# Design review: a minibinder against ribulose-phosphate 3-epimerase

The target was ribulose-phosphate 3-epimerase from Pancrustacea.

Target sequence: MWVEPMADAGANQYTFHIEASKDVPDLCRKIKEAGMKVGIGLKPGTDVSVVLPYGPLADMLLVMTVEPGFGGQKFMADMMSKVERLRAEFPLVNIEVDGGVSPANIDQCAKAGANMIVSGSAVVKSPQPAEVISQLKQAVQKVFPE

Starting binder: SLTFTFDVDGVTITVEVDPDEDDDFIIKIPFLDDDGDEKTVIVKYRNLGDGDFTLTFSFYNSNGNLVSIIEYDTARERVRIFYR

The two are predicted to dock like this:
């Protein structure tokens, strides 16, 4: 059986939260020298302006849509303004959202410009997780056809 | 067992995995869309034991370019969806 090599934008990626880094350019350089892609995340309480200077160094920008630490936290729709700002500033960068994402809110995430979606509890708590995964894919597919 | 169904440009792709029975696999599923253009899904399944697994679907357009990825990891209790 022959399988095409997988091109996975996130397979060789190191993601760190900007709030925990003391020297963002130095960390990005070390990640790239190790042959990995750079992901930079920001927590809900961090203004998007903090990450803007470092966007040119990132292959992916992560917007958390829940406060870290508690499972089952509710999706924070007001984080979509950060996604919109990042997409406006960086048309080609990968933008990921993580936290409380479900079929009920994924449309706004995709419309705001997030082309990468993480969902946990909506899938785990469903009696039909494969159907939820299909719903999530279809919703993103409508915004990003092809 | 779990059955995944995706609608890709009017064609239904169905993949079934059984964590109790299936060993690891990688398969390539070529198909023709409604316009007659050939597209491909590559499915990678890894059985982690104890009912846990990872399952990756990679969707390629007719030019051979990666369009989207779904990563389902039961041990981490998450799904990650990427579109390019």

All structures and outcomes here were computed rather than measured, and every statement about binding rests on a predicted score for the interface.

## Step 1: Y83Q

Y83Q, in the binder's seventh strand, was predicted to bind far more tightly than the starting design and became the incumbent. Tyr83 had made backbone hydrogen bonds with target Asn115, hydrogen-bonded to Lys137, and rested against Val140, Gln141 and Phe144. Gln83 kept all of this and added a hydrogen bond to the backbone of target Phe144. A slimmer, flexible amide may have reached that backbone more easily than a rigid phenol could. Elsewhere, binder Leu2 gained contact with target Ala130, and binder Asp7 a backbone hydrogen bond to target Gln138.

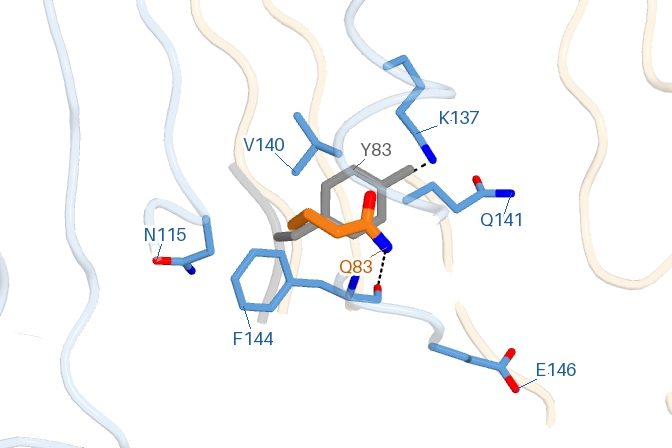
Y83Q, with the old side chain in gray, the new one in orange, and target residues including Asn115, Lys137 and Phe144 in blue. Throughout, dashed lines are the polar contacts of just the one model drawn; the description keeps to bonds found in a majority of the models.

## Step 2: K28R

K28R, in the third strand, scored level with the incumbent and was not kept. Neither lysine nor arginine made lasting contact with the target, and the charge was unchanged. The bond from binder Asp7 to target Gln138 disappeared at no evident cost.

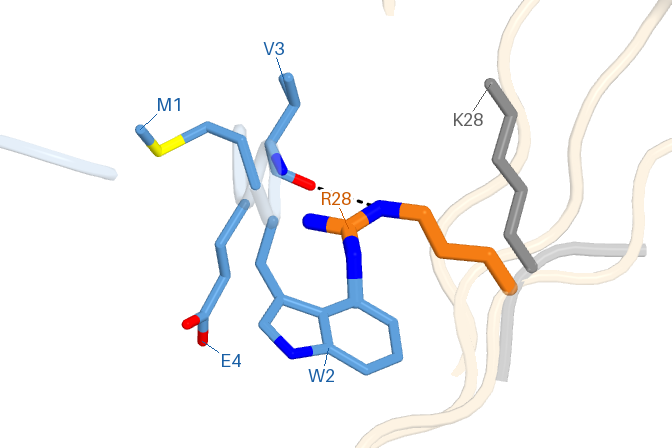
K28R, shown with target Met1, Trp2, Val3 and Glu4.

## Step 3: F59M

The fifth-strand mutation F59M was computed to be strongly unfavorable and was dropped. Phe59 had lain against target Lys137, whose long aliphatic stem can be covered by an aromatic ring. The methionine variant could not be placed reliably on the target, so its contacts were unknown. The ring may have supported the interface, the binder's fold, or both.

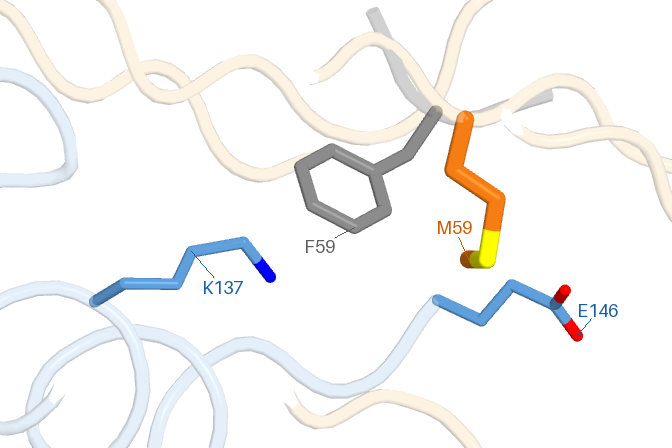
F59M laid onto the earlier design's pose, with target Lys137 and Glu146.

## Step 4: F4M

F4M, in the first strand, was predicted to be tolerated, but brought no gain and left the incumbent in place. Phe4 had covered target Ala130 and Ile133, whereas Met4 only grazed Ala130. The binder shifted: its Phe6 left target Lys137 for Ala130 and Ile133, the backbone hydrogen bond to target Ser134 passed from binder Thr5 to Asp7, and binder Leu2 lost its contact. Phe6 appeared to compensate by taking over the vacated patch.

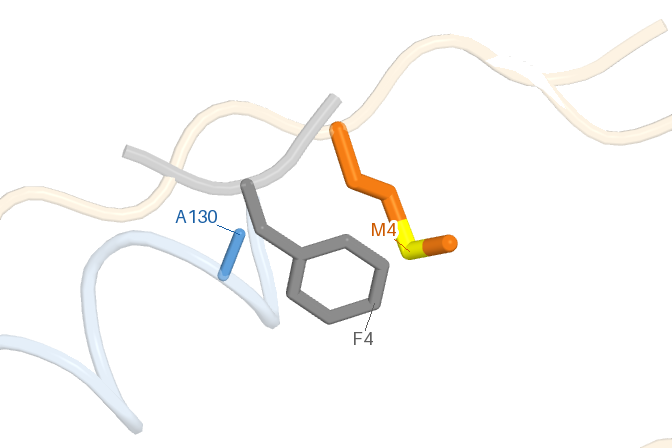
F4M and target Ala130, with the old binder laid onto the new pose.

## Step 5: D7Q

By the score, the first-strand mutation D7Q was on a par with the incumbent, and it was not adopted. Gln7 preserved the backbone hydrogen bonds to target Gln138 and Gln141, which need no particular side chain. It also leaned on Gln138, and binder Arg80 met target Met6, without apparent benefit.

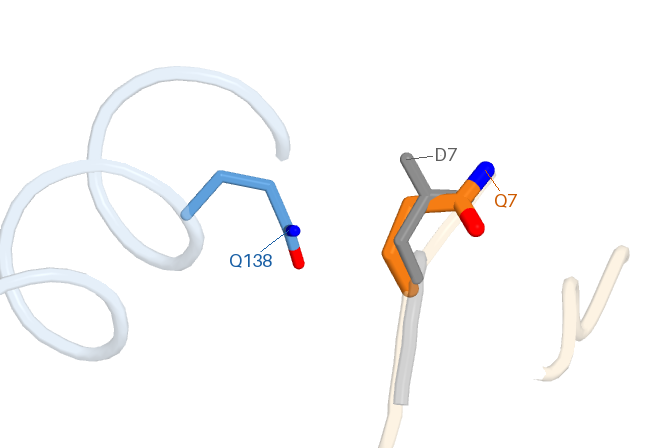
D7Q beside target Gln138.

## Step 6: R80E

R80E reversed a charge in the seventh strand and was computed to be neutral, so the incumbent stood. Arg80 had formed a salt bridge with target Glu96. Glu80 put a negative charge beside that acid, while keeping the contact with target Val118. The absence of a penalty suggested that the salt bridge contributed little to the prediction.

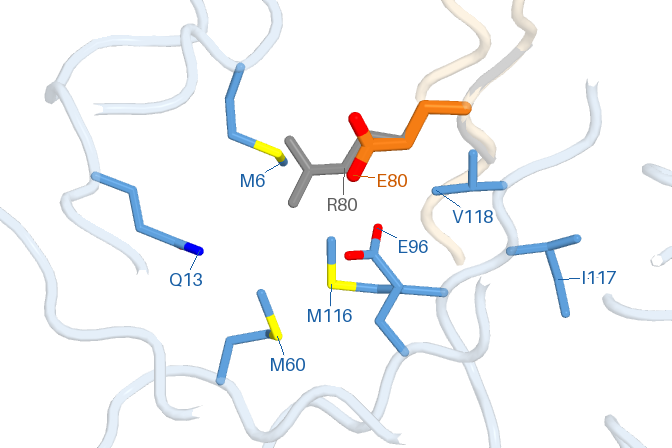
R80E among target residues including Met6, Glu96 and Val118.

## Step 7: F6M

F6M, in the first strand, scored far below the incumbent and was discarded. Phe6 had pressed against target Lys137, but the methionine found no persistent partner. Binder Asp7 also lost its backbone hydrogen bond to target Gln141, and binder Leu2 left target Ala130. A new contact between binder Val79 and target Ser119 did not offset this. The rigid ring probably helped seat the first strand against the target helix.

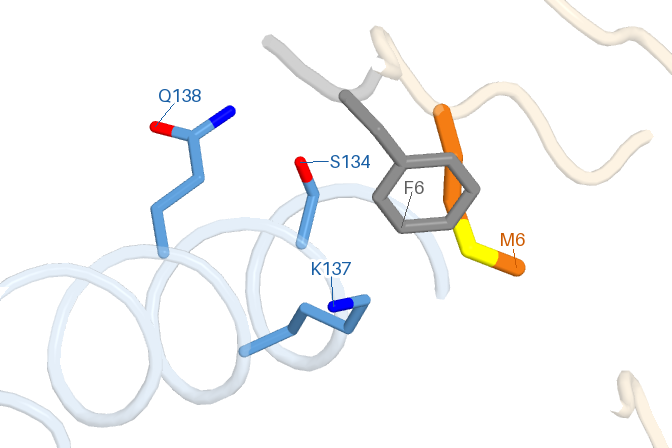
F6M with target Ser134, Lys137 and Gln138.

## Step 8: I70E

I70E, in the sixth strand, was predicted to be severely damaging and was rejected. Ile70 had sat against target Ile133 and Lys137, and the variant gave no dependable model of the complex. Although glutamate can pair with lysine, this position probably faced the lysine's hydrocarbon stem, where burying a charge would be costly.

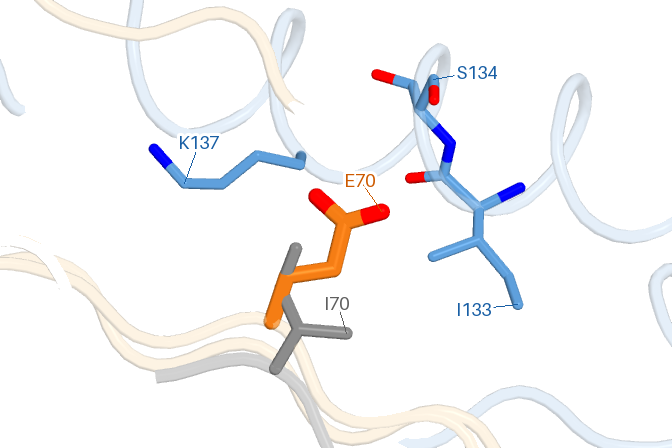
I70E laid onto the earlier design's pose, with target Ile133, Ser134 and Lys137.

## Step 9: F6V

With F6V, the binder was predicted to bind far more weakly, and Phe6 stayed. The mutation removed the ring that met target Lys137, and no reliable bound arrangement emerged. Both flexible methionine and short, strand-favoring valine had now fared badly here, suggesting that the ring's size and shape mattered beyond its hydrophobicity.

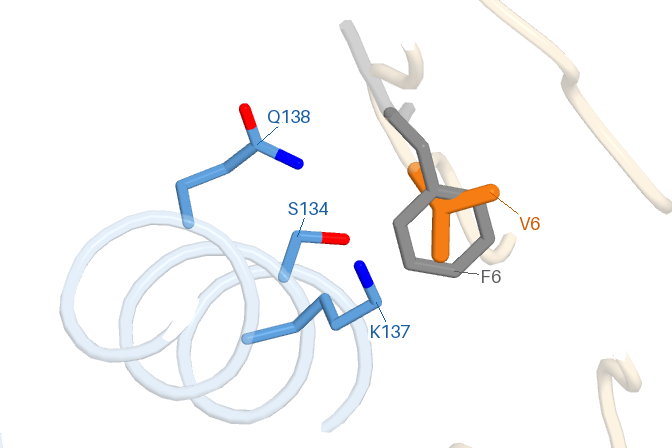
F6V laid onto the earlier design's pose, with target Ser134, Lys137 and Gln138.

## Step 10: D9Q

The loop mutation D9Q scored about the same as the incumbent and was not retained. Asp9 had been close to the similarly charged target Glu146, while neutral Gln9 only brushed Pro145 and Glu146. Any repulsion relieved was probably weak, as might be expected at the end of the target chain.

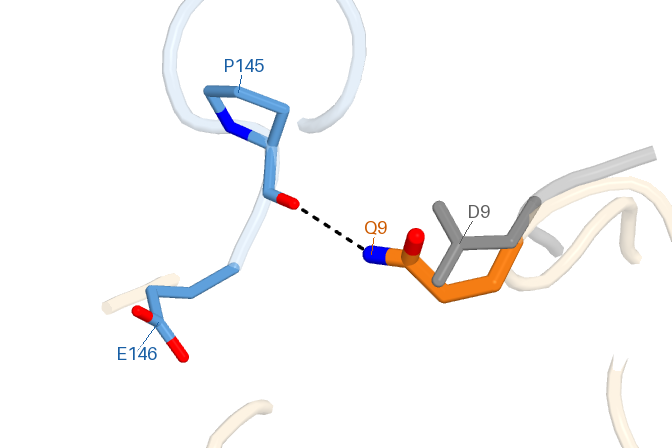
D9Q with target Pro145 and Glu146.

## Step 11: T3S

T3S, in the first strand, was neither superior nor inferior by the score and was set aside. Threonine and serine both made only glancing contact with target Ala130, so the lost methyl group seemed to have done little at the interface.

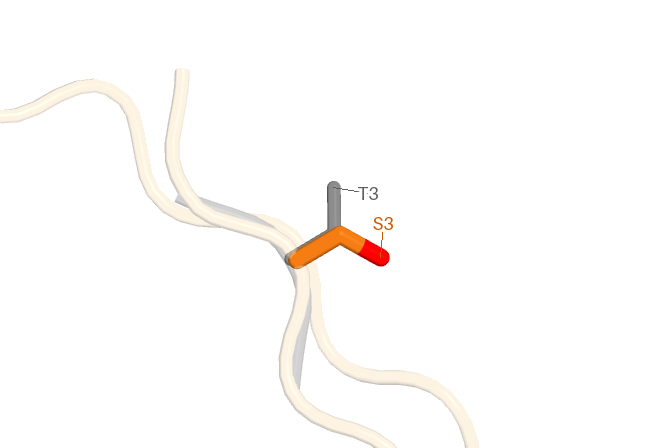
T3S, with no target residue near enough to be drawn.

## Step 12: Q83W

Q83W was far inferior by the score, and Gln83 remained. Glutamine had hydrogen-bonded with target Asn115, Lys137 and Phe144, whereas the tryptophan variant could not be positioned with confidence. The order at this position, glutamine above tyrosine and tryptophan without a credible complex, was consistent with a confined site that favored a slender polar group.

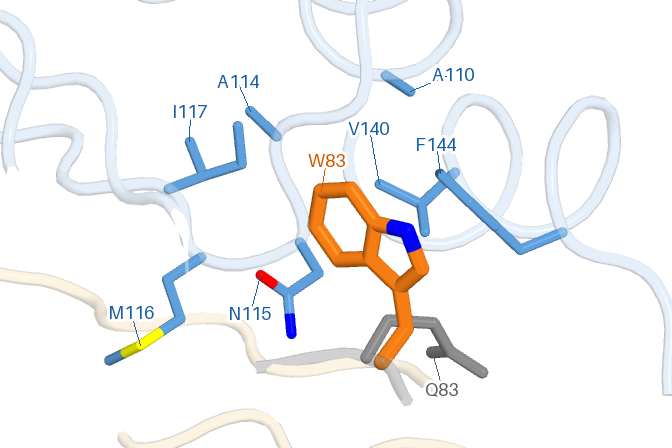
Q83W with target residues including Asn115, Val140 and Phe144.

## Step 13: Y72I

The sixth-strand mutation Y72I was computed to be highly unfavorable and was not carried forward. Tyr72 had spanned target Val123 and Ile133, but Ile72 reached only Ile133. The hydrogen bond from binder Gln83 to target Lys137 was also lost, as was binder Leu2's contact with target Ala130. The longer aromatic side chain was probably needed to bridge the hydrophobic patch.

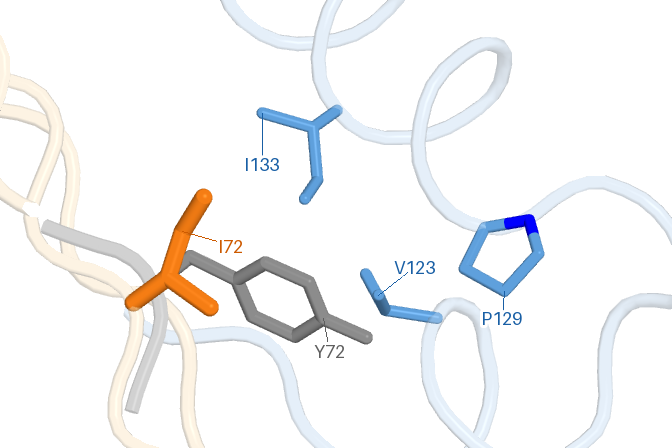
Y72I with target Val123, Pro129 and Ile133.

## Step 14: S68Y

S68Y, also in the sixth strand, was predicted to bind much more weakly and was dropped. Ser68 had only skimmed target Lys137, and the tyrosine variant yielded no trustworthy placement. A large ring may have crowded the binder residues already gathered around that lysine, since a light contact need not imply spare room.

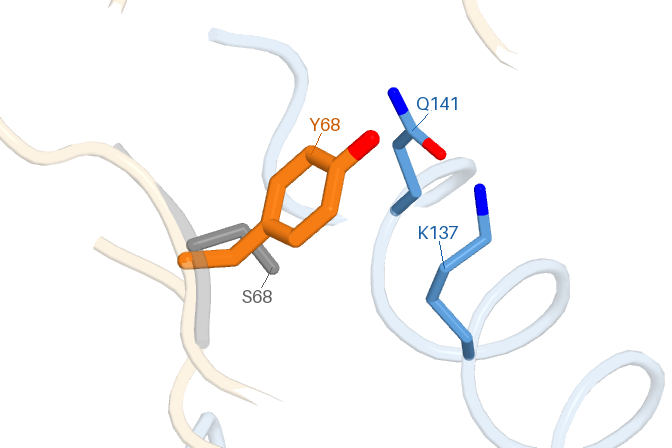
S68Y with target Lys137 and Gln141.

## Step 15: D7E

D7E was predicted to be tolerated without advantage, leaving the incumbent unchanged. Glu7 made the same backbone hydrogen bonds to target Gln138 and Gln141 as Asp7, and its extra length added no contact.

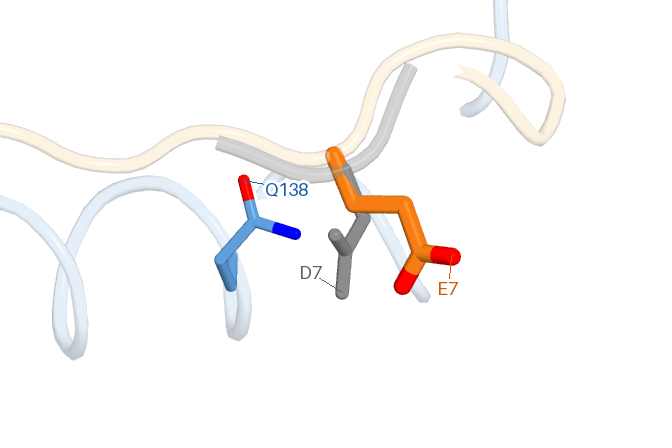
D7E beside target Gln138.

## Step 16: R80K

R80K roughly matched the incumbent's score and was not kept. Lys80 stayed against target Val118 but lost the salt bridge to Glu96, while binder Val79 gained contact with target Ser119. Arginine, glutamate and lysine had all touched Val118 and scored alike, again suggesting that charge mattered little here.

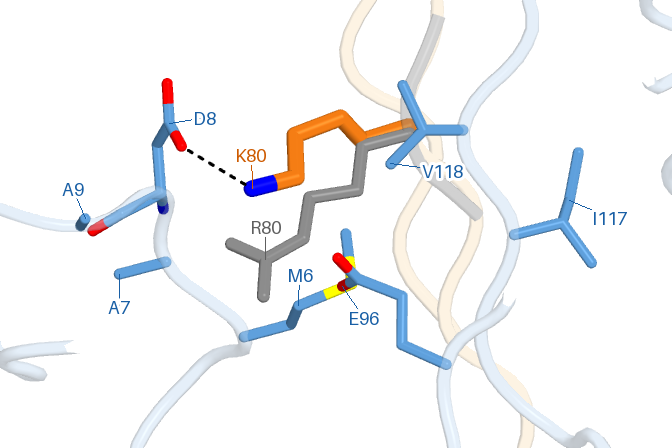
R80K among target residues including Glu96, Ile117 and Val118.

## Step 17: D7N

D7N was computed to make no appreciable difference, so Asp7 stayed. The backbone hydrogen bonds to target Gln138 and Gln141 survived removal of the charge, as they had with glutamine. A new hydrogen bond from binder Ser68 to target Lys137 brought no evident gain.

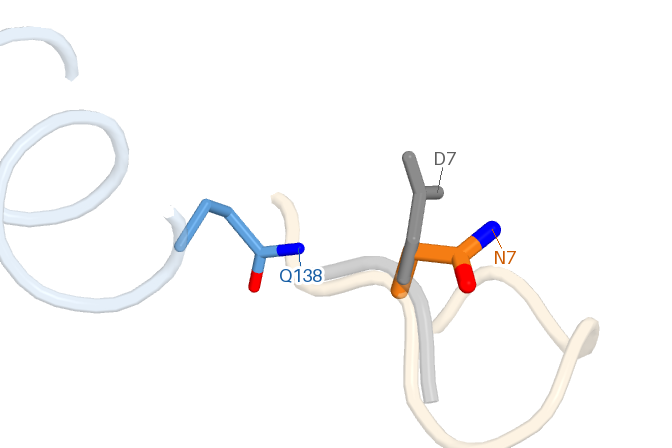
D7N beside target Gln138.

## Step 18: I27R

I27R, in the third strand, scored above the incumbent and replaced it. Neither Ile27 nor Arg27 engaged the target consistently, and binder Leu2 lost its contact with target Ala130. The contacts did not explain the improvement.

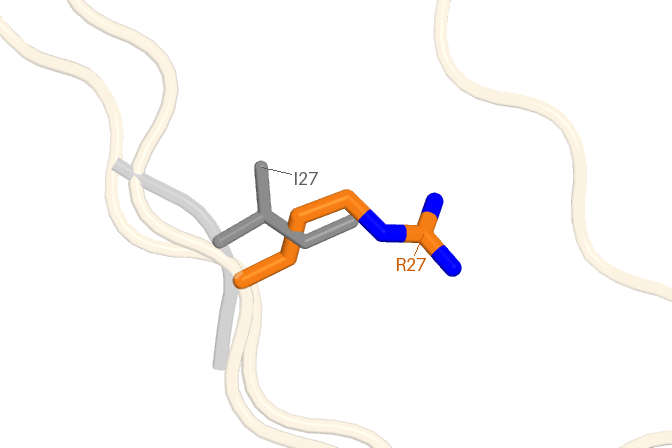
I27R, with no target residue near enough to be drawn.

## Final design: I27R+Y83Q

The best design carried I27R+Y83Q. Its interface was modelled with confidence, and it was predicted to bind far more tightly than the starting design.

Final binder: SLTFTFDVDGVTITVEVDPDEDDDFIRKIPFLDDDGDEKTVIVKYRNLGDGDFTLTFSFYNSNGNLVSIIEYDTARERVRIFQR

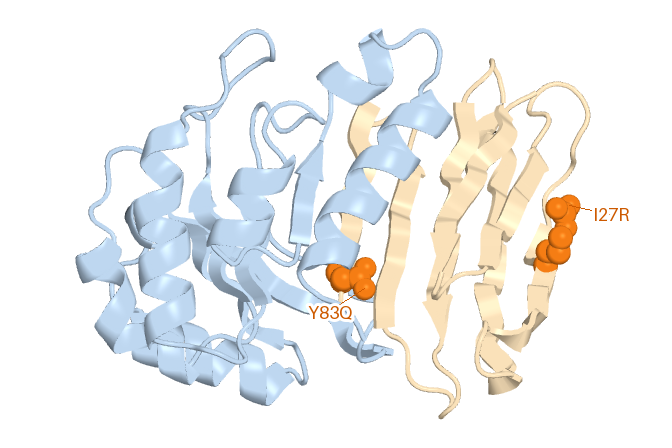
The whole final complex, with the target in pale blue, the binder in pale orange, and the side chains changed by I27R+Y83Q as orange spheres.

## What this target wants from a binder

The predictions favored a binder whose seventh strand paired with the target backbone, joining binder Val79, Ile81 and Gln83 to target Ser119, Ile117 and Asn115, respectively. Val79 and Ile81 also supplied hydrophobic contacts, though neither was varied. At position 83, glutamine was the best residue tried, plausibly because it also reached the backbone of target Phe144.

They also favored hydrophobic cover over target Val123, Ile133 and the stem of Lys137. On the binder, this meant aromatic rings at positions 6, 59 and 72, nonpolar isoleucine at 70, and a small residue at 68. Arginine was preferred to isoleucine at 27, for no reason visible at the interface.

Binder positions 3, 4, 7, 9, 28 and 80 accepted the mutations tried, although F4M shifted the pose, and adjusting charges near target Glu96 or Glu146 gained nothing. The changes to avoid, by these predictions, were replacing the rings at 6, 59 or 72 with nonaromatic side chains, placing an acid at 70, and putting bulky rings at 68 or 83.